The target was a bacterial protein with a uracil-DNA glycosylase-like domain: MAKKREAVEFSYSFETLADYLCAGLDVISIGLNPSLNSVRDGFYFATPQNRFWRALNGSGLVDEPIEPSVAGVERLFHEHGIGFTDVVKRPTNSGSKLRAADYREWSPILHDRLLQFQPQVAWFHGKQAYSNYLRYTQNVRVPSIEWGEQSERIGNSMVFVTPNPSPANAAFSLQVLTEWDQRLKTLLQV

The starting design was a 66-residue minibinder: GLTPAELAALWQELFALDSETQALLRRYNALKRAGEGESPEGRRTKARIKALYARIDVVYYRILHG

Modelled complex:
Amino acid sequence: MAKKREAVEFSYSFETLADYLCAGLDVISIGLNPSLNSVRDGFYFATPQNRFWRALNGSGLVDEPIEPSVAGVERLFHEHGIGFTDVVKRPTNSGSKLRAADYREWSPILHDRLLQFQPQVAWFHGKQAYSNYLRYTQNVRVPSIEWGEQSERIGNSMVFVTPNPSPANAAFSLQVLTEWDQRLKTLLQV
Amino acid sequence: GLTPAELAALWQELFALDSETQALLRRYNALKRAGEGESPEGRRTKARIKALYARIDVVYYRILHG
Repeated sequence: MAKKREAVEFSYSFETLADYLCAGLDVISIGLNPSLNSVRDGFYFATPQNRFWRALNGSGLVDEPIEPSVAGVERLFHEHGIGFTDVVKRPTNSGSKLRAADYREWSPILHDRLLQFQPQVAWFHGKQAYSNYLRYTQNVRVPSIEWGEQSERIGNSMVFVTPNPSPANAAFSLQVLTEWDQRLKTLLQV
Repeated sequence: GLTPAELAALWQELFALDSETQALLRRYNALKRAGEGESPEGRRTKARIKALYARIDVVYYRILHG
């Protein structure tokens, strides 16, 4: 049984998704930014066509299927050691509306939180999320990023980059996303 | 509840529906880029994607709830 854990609360001047962050997590799930649907519904990846929950439930990262909901996110956090946050905390109706100023403001905040909490794995949903994080925290222009485990760490955390599960990302099937979640499971079970 | 074979079959059906949906999404996005999103082909493609989403929801509900 996992030890009791409580999320560290962070306050924002605008309505957004709460962070599920503390020390001792196996994984922190890091999206690009909250969608307006997710903020309205109050939980991560709430857009009905988003493949996050389907890939998770098909991968074996959890023992039984978990229904997409506030309670589902809390169960992932408390029972499965999976935290949640975003590169940019400002919600939009499309990731294409994020600007350089958003990444400049928010990436250093995420960096400090990752160094504070030190999960086993920092799990970025998409190359856009990870490349912008690197650009605005490490001043690095990365010419190409490979999917999967990265050679560089964030503090002591491994970095795992997988395709964005958003329905807008038509290049990657649910089966492929599920297989990446299976590989994350394998990485965690060392 | 579902047998392991029934659950496996539902996952295979879900993956197949998703694969078809992704192919249609790529086609629809190409039509939109060409200014044809509201053409007859664009409308048919969008309608088919919507129907596939509905079928996916039914299959996924069975997976979640047996």

The site combined two neighbouring regions of the target. One was a helix carrying R51, W53, R54, N57 and G58, flanked by Q49 and the P65 to P68 loop. The other was the P167 to S173 loop, leading into a helix with L174, Q175 and T178. The binder laid its first helix mainly against the latter region and its second helix against the former. All structures and binding effects described here were computed, and it would take experiments to confirm them.

The first candidate was D18L, with the starting design as the current lead. D18, on the binder's first helix, formed a salt bridge with target R51, hydrogen-bonded to the backbone of target L174 and rested against that residue. The D18L mutant was predicted to bind far less avidly than the current lead. It could not be placed reliably on the target, so there were no new contacts to inspect. Leucine is close to aspartate in shape but can make neither polar interaction, which probably explains the result.

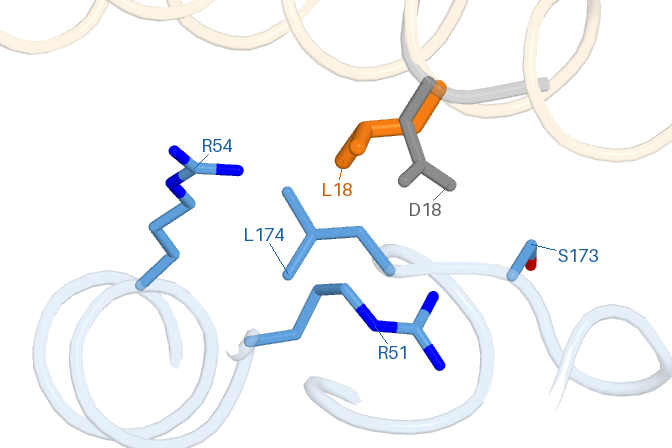
D18L laid onto the earlier design's pose, with the old side chain in gray, the new one in orange and target R51, R54, S173 and L174 in blue. In every panel, a dashed line is a polar contact in that particular model; the text goes by what most predictions agree on, which may be fewer bonds.

F15Y added a hydroxyl to a first-helix ring that lay against target L174, Q175 and T178. For this variant, predicted binding persisted essentially unchanged, and the mutation was not kept. The tyrosine still met L174 and Q175, though no longer T178. The shared aromatic ring seemed to be doing the useful work.

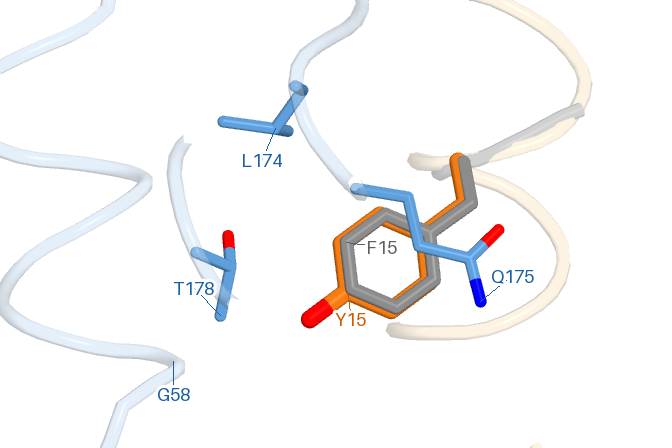
F15Y beside target G58, L174, Q175 and T178.

On the binder's second helix, I56M replaced an isoleucine that only grazed target R54. As I read the prediction, it was a non-event for binding, so isoleucine stayed. Methionine grazed R54 in the same way, while binder R26 stopped packing against target A170. A more flexible hydrophobic side chain apparently found nothing extra to hold.

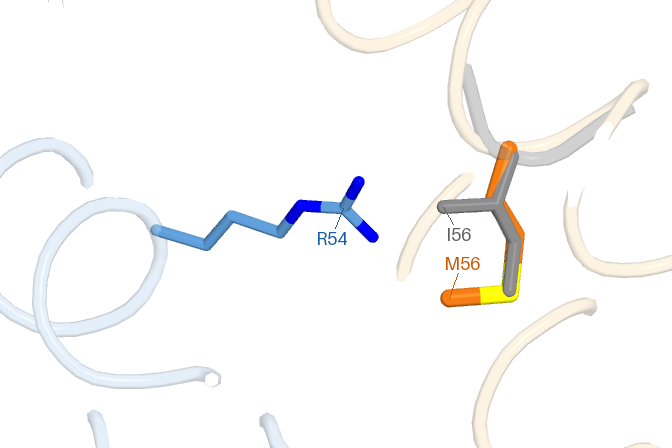
I56M with target R54.

D18N turned the binder carboxylate that engaged target R51 and the L174 backbone into a neutral amide. The mutant was expected to bind much less avidly than the current lead. As with leucine, no dependable binding geometry emerged. Asparagine preserves size and polarity, so I suspected that the charge, or an oxygen well placed to accept the backbone hydrogen bond, was what mattered.

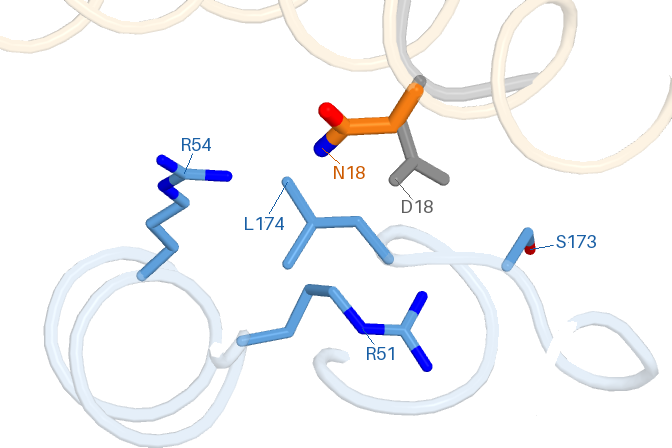
D18N superimposed on the earlier design's pose, with target R51, R54, S173 and L174.

Near the binder's C terminus, L64N changed a leucine that lightly brushed target N57, P65, I66 and P68. Computed binding deteriorated sharply. The asparagine settled against P65 and binder I56 against target R54, but binder Y60 lost its hydrogen bond to the target W53 backbone. Despite its faint contacts, the leucine may have helped seat this end of the helix against a fairly hydrophobic loop.

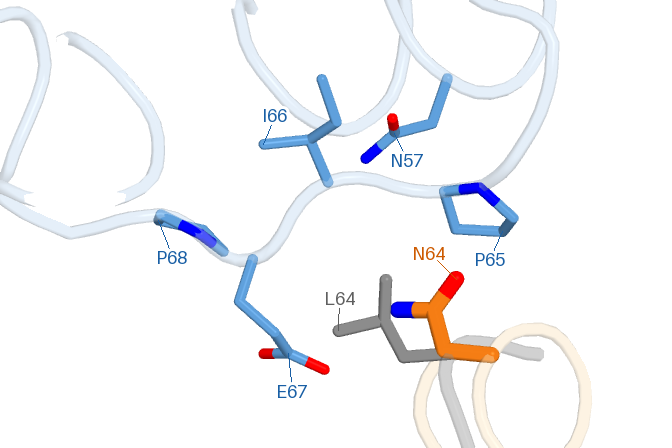
L64N near target N57, P65, I66, E67 and P68.

N29V altered a first-helix residue that only just reached target A170. The way I saw it, this was a predicted loss for binding. Valine made no lasting target contact, and the hydrogen bond between binder Y60 and target W53 disappeared. The local contacts did not really explain the loss, though a small shift in how the binder sat could have contributed.

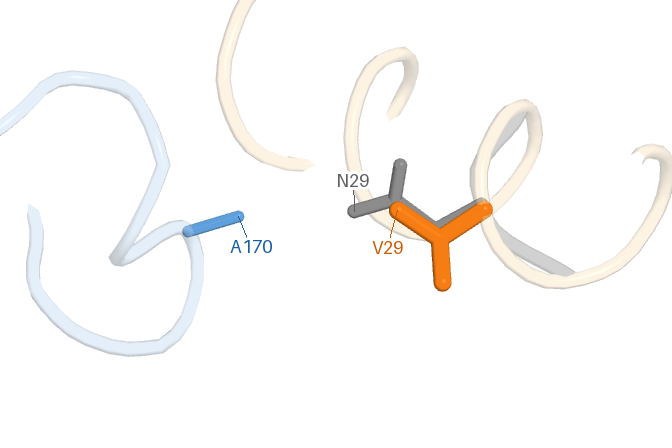
N29V alongside target A170.

K46D reversed the charge of a second-helix residue that had no persistent contact with the target. The mutant was modelled to bind about as well as the current lead and was not retained. Aspartate made no persistent contact either, so the position was presumably too far from the interface for its charge to count.

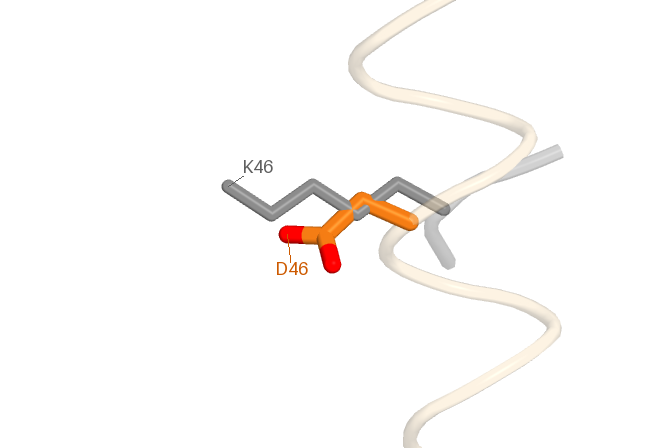
K46D, with no target residue close enough to be drawn.

W11S exchanged a first-helix tryptophan, which lay over target N57 and G58, for serine. For this variant, predicted binding fell steeply. Serine failed to keep hold of either residue. A glycine leaves the backbone of a helix exposed, and a broad indole is well suited to covering such a patch. Serine was probably just too small for the job.

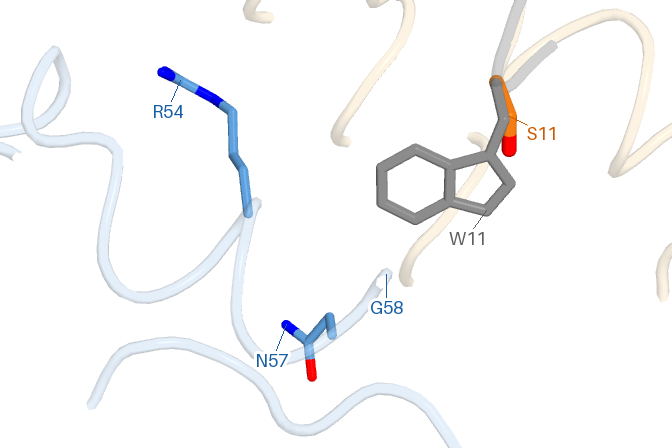
W11S opposite target R54, N57 and G58.

L25F enlarged a first-helix leucine that skimmed target P167 and A170. I read the computed result as a loss for binding. Phenylalanine skimmed only A170, and on the other helix binder D57 lost its salt bridge to target R54. The rigid ring gained no packing and may have nudged the binder out of position.

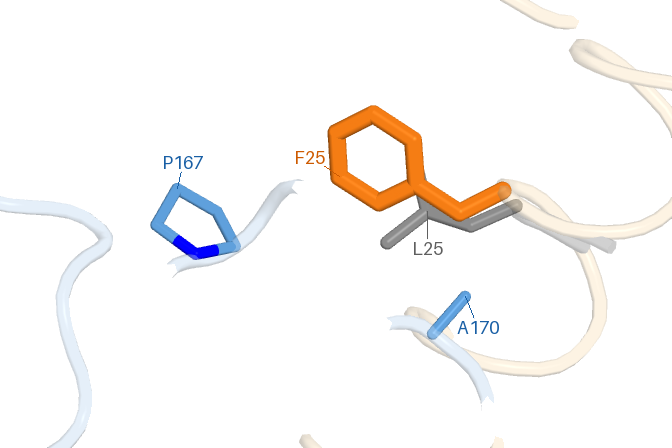
L25F next to target P167 and A170.

D18S put a short hydroxyl side chain in place of the binder aspartate that bridged target R51 and L174. This mutant was predicted to bind less avidly than the current lead, though the drop was smaller than with leucine or asparagine. Serine kept both the backbone hydrogen bond and the packing at L174, but had no salt bridge. Elsewhere, binder Q22 came against target A170 and binder Y60 lost its bond to target W53. Holding the L174 backbone probably limited the damage, and asparagine may have lacked the geometry to do the same.

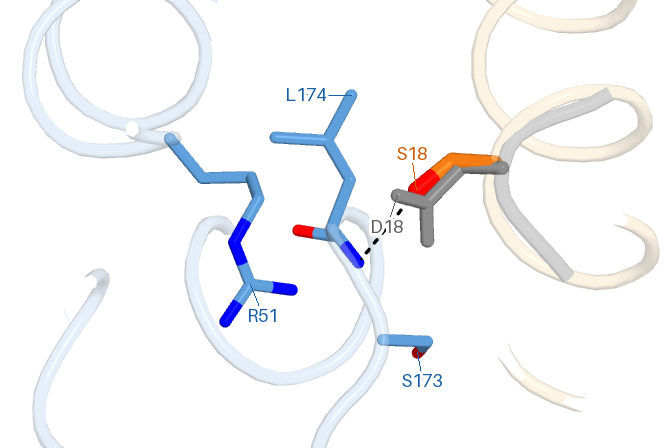
D18S with target R51, S173 and L174.

F15E substituted an acid for the binder ring that covered target L174, Q175 and T178. Modelled binding deteriorated badly. Glutamate retained only the contact with Q175. Since tyrosine had been tolerated, I inferred that this patch needed a broad nonpolar face, which a flexible, strongly hydrated side chain could not supply.

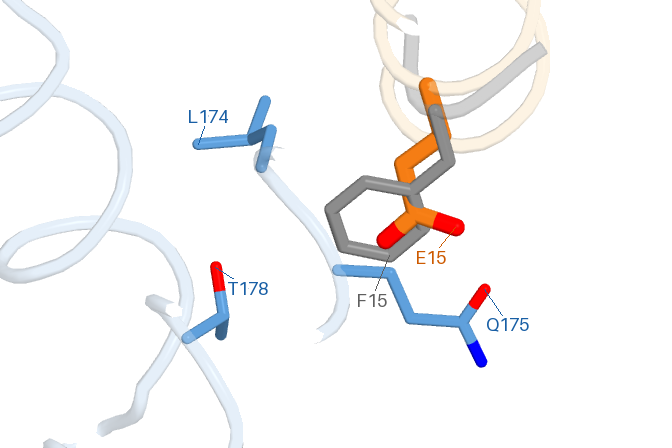
F15E facing target L174, Q175 and T178.

L14F introduced a ring at the neighbouring binder position, where leucine leaned on target L174. To my eye, the prediction marked it as a loss for binding. Phenylalanine reached target R54 as well as L174, but the salt bridge from binder D57 to R54 was gone, as was the bond from binder Y60 to target W53. The extra bulk may have crowded R54, costing more than the added packing returned.

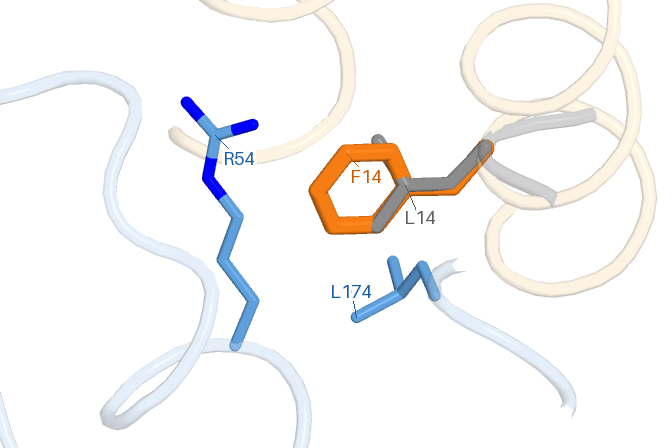
L14F shown with target R54 and L174.

Y60W changed the second-helix tyrosine that rested on target R54 and hydrogen-bonded to target N57 and the W53 backbone. The Y60W mutant was predicted to bind more avidly, and it became the current lead. Tryptophan gave up both hydrogen bonds and instead packed against target W53, R54, N57 and P68. Its larger ring spanned the helix and the adjoining loop, and the surface it buried probably outweighed polar bonds that had to compete with water.

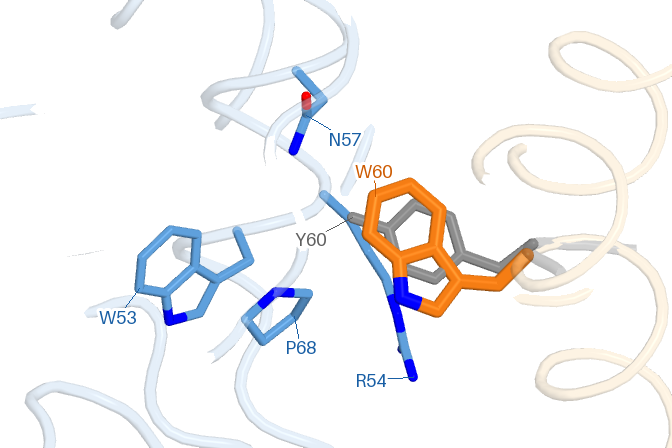
Y60W among target W53, R54, N57 and P68.

On that background, L25K replaced the binder leucine that made glancing contact with target P167 and A170. Predicted binding improved, making L25K/Y60W the current lead. Lysine hydrogen-bonded to the P167 backbone and binder Q22 came to rest on A170, although binder D18 lost its salt bridge to target R51. The loop apparently offered a free carbonyl that a long, flexible donor could use and that neither leucine nor phenylalanine could satisfy. The result also suggested that the R51 salt bridge was not the whole reason for D18's importance.

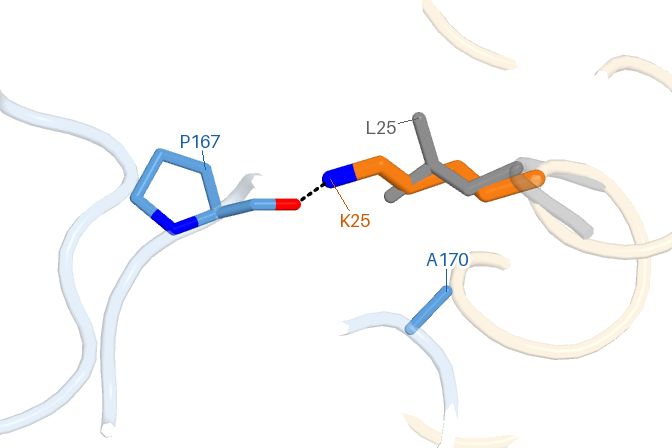
L25K beside target P167 and A170.

L64N was then tried in the double mutant, where binder L64 lay against target E67. As I saw it, this was a computed loss for binding. Asparagine hardly reached E67, and binder W60 lost its contact with target P68. Having now beaten asparagine in two backgrounds, leucine seemed to support residue 60 and keep the helix end against the loop.

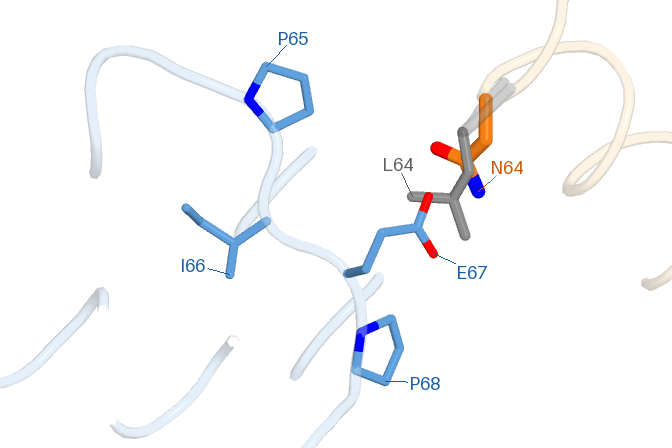
L64N with the target loop residues P65, I66, E67 and P68.

F15Y also returned, with binder F15 still covering target L174, Q175 and T178. The mutant was expected to bind much as the current lead did, and phenylalanine was kept. This time tyrosine preserved the whole set of contacts. Again the ring appeared to matter and the hydroxyl to add little.

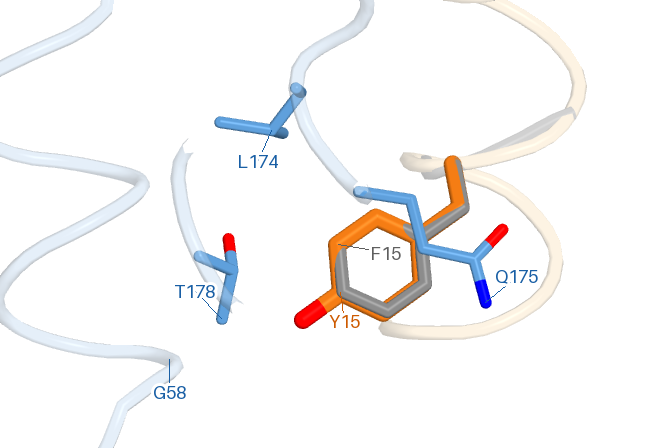
F15Y near target G58, L174, Q175 and T178.

I63L moved the branch point of a second-helix side chain that had only a marginal contact with target P65. For this variant, modelled binding stayed about the same, and the mutation was left behind. Leucine was equally marginal at P65, consistent with a rim position that could not distinguish the two shapes.

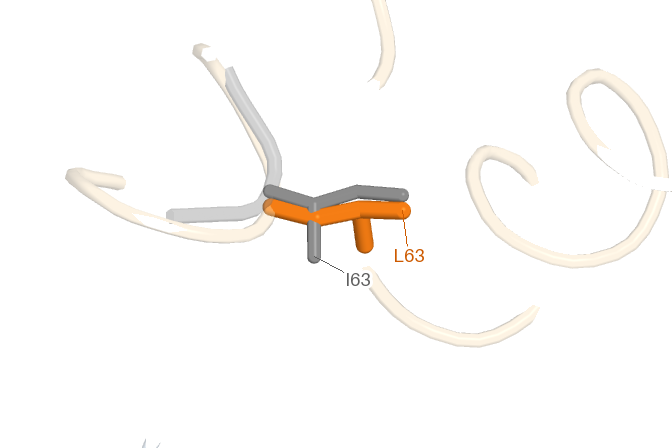
I63L, with no target residue near enough to appear.

Q22F placed an aromatic ring on the binder's first helix, where glutamine rested on target A170. By my reading, it was a predicted loss for binding. Phenylalanine touched target R51 and P167 as well as A170, so the contacts alone did not account for the outcome. The ring may have shielded R51 or the loop backbone from water without offering a polar partner in return.

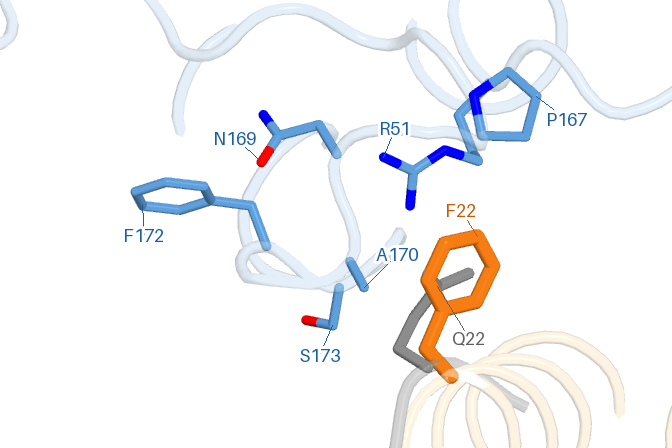
Q22F amid target R51, P167, N169, A170, F172 and S173.

The best design overall was L25K/Y60W, with a confidently modelled interface and far better predicted binding than the start: GLTPAELAALWQELFALDSETQALKRRYNALKRAGEGESPEGRRTKARIKALYARIDVVWYRILHG

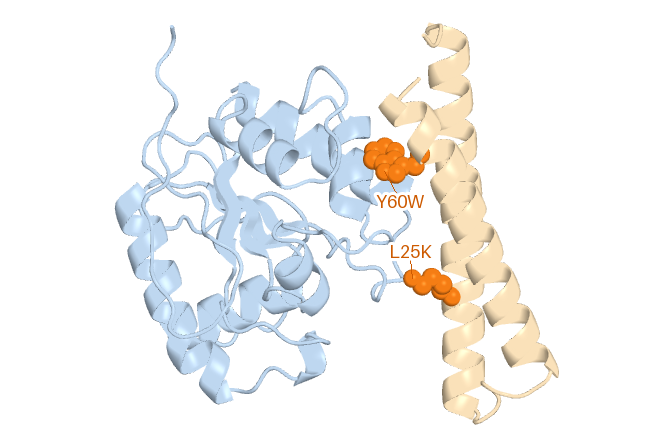
The final complex, with the target in pale blue, the binder in pale orange and the side chains introduced by L25K/Y60W as orange spheres.

Taken together, the predictions favored a binder with large aromatic side chains at three positions: tryptophan at 11 over target N57 and G58, phenylalanine or tyrosine at 15 against target L174 and Q175, and tryptophan at 60 across target W53, R54, N57 and P68. Leucine was preferred to phenylalanine at binder position 14 and to asparagine at 64. Along the target's P167 to L174 stretch, they favored polar side chains that could bond to the backbone, above all aspartate at 18 for L174, along with lysine at 25 for P167. Binder R26 likewise bonded to the target A170 backbone, and binder Y53 rested on target Q49, but neither was varied.

The changes to avoid, by these predictions, were replacing binder D18, even with asparagine, trading the rings at 11 and 15 for small or charged residues, putting valine at 29, and introducing phenylalanine at 14, 22 or 25. The substitutions tried at 46, 56 and 63 made little difference. Extra contacts were no guarantee of a gain, since added bulk helped at position 60, where it bridged the target's helix and loop, and hurt at those three first-helix positions.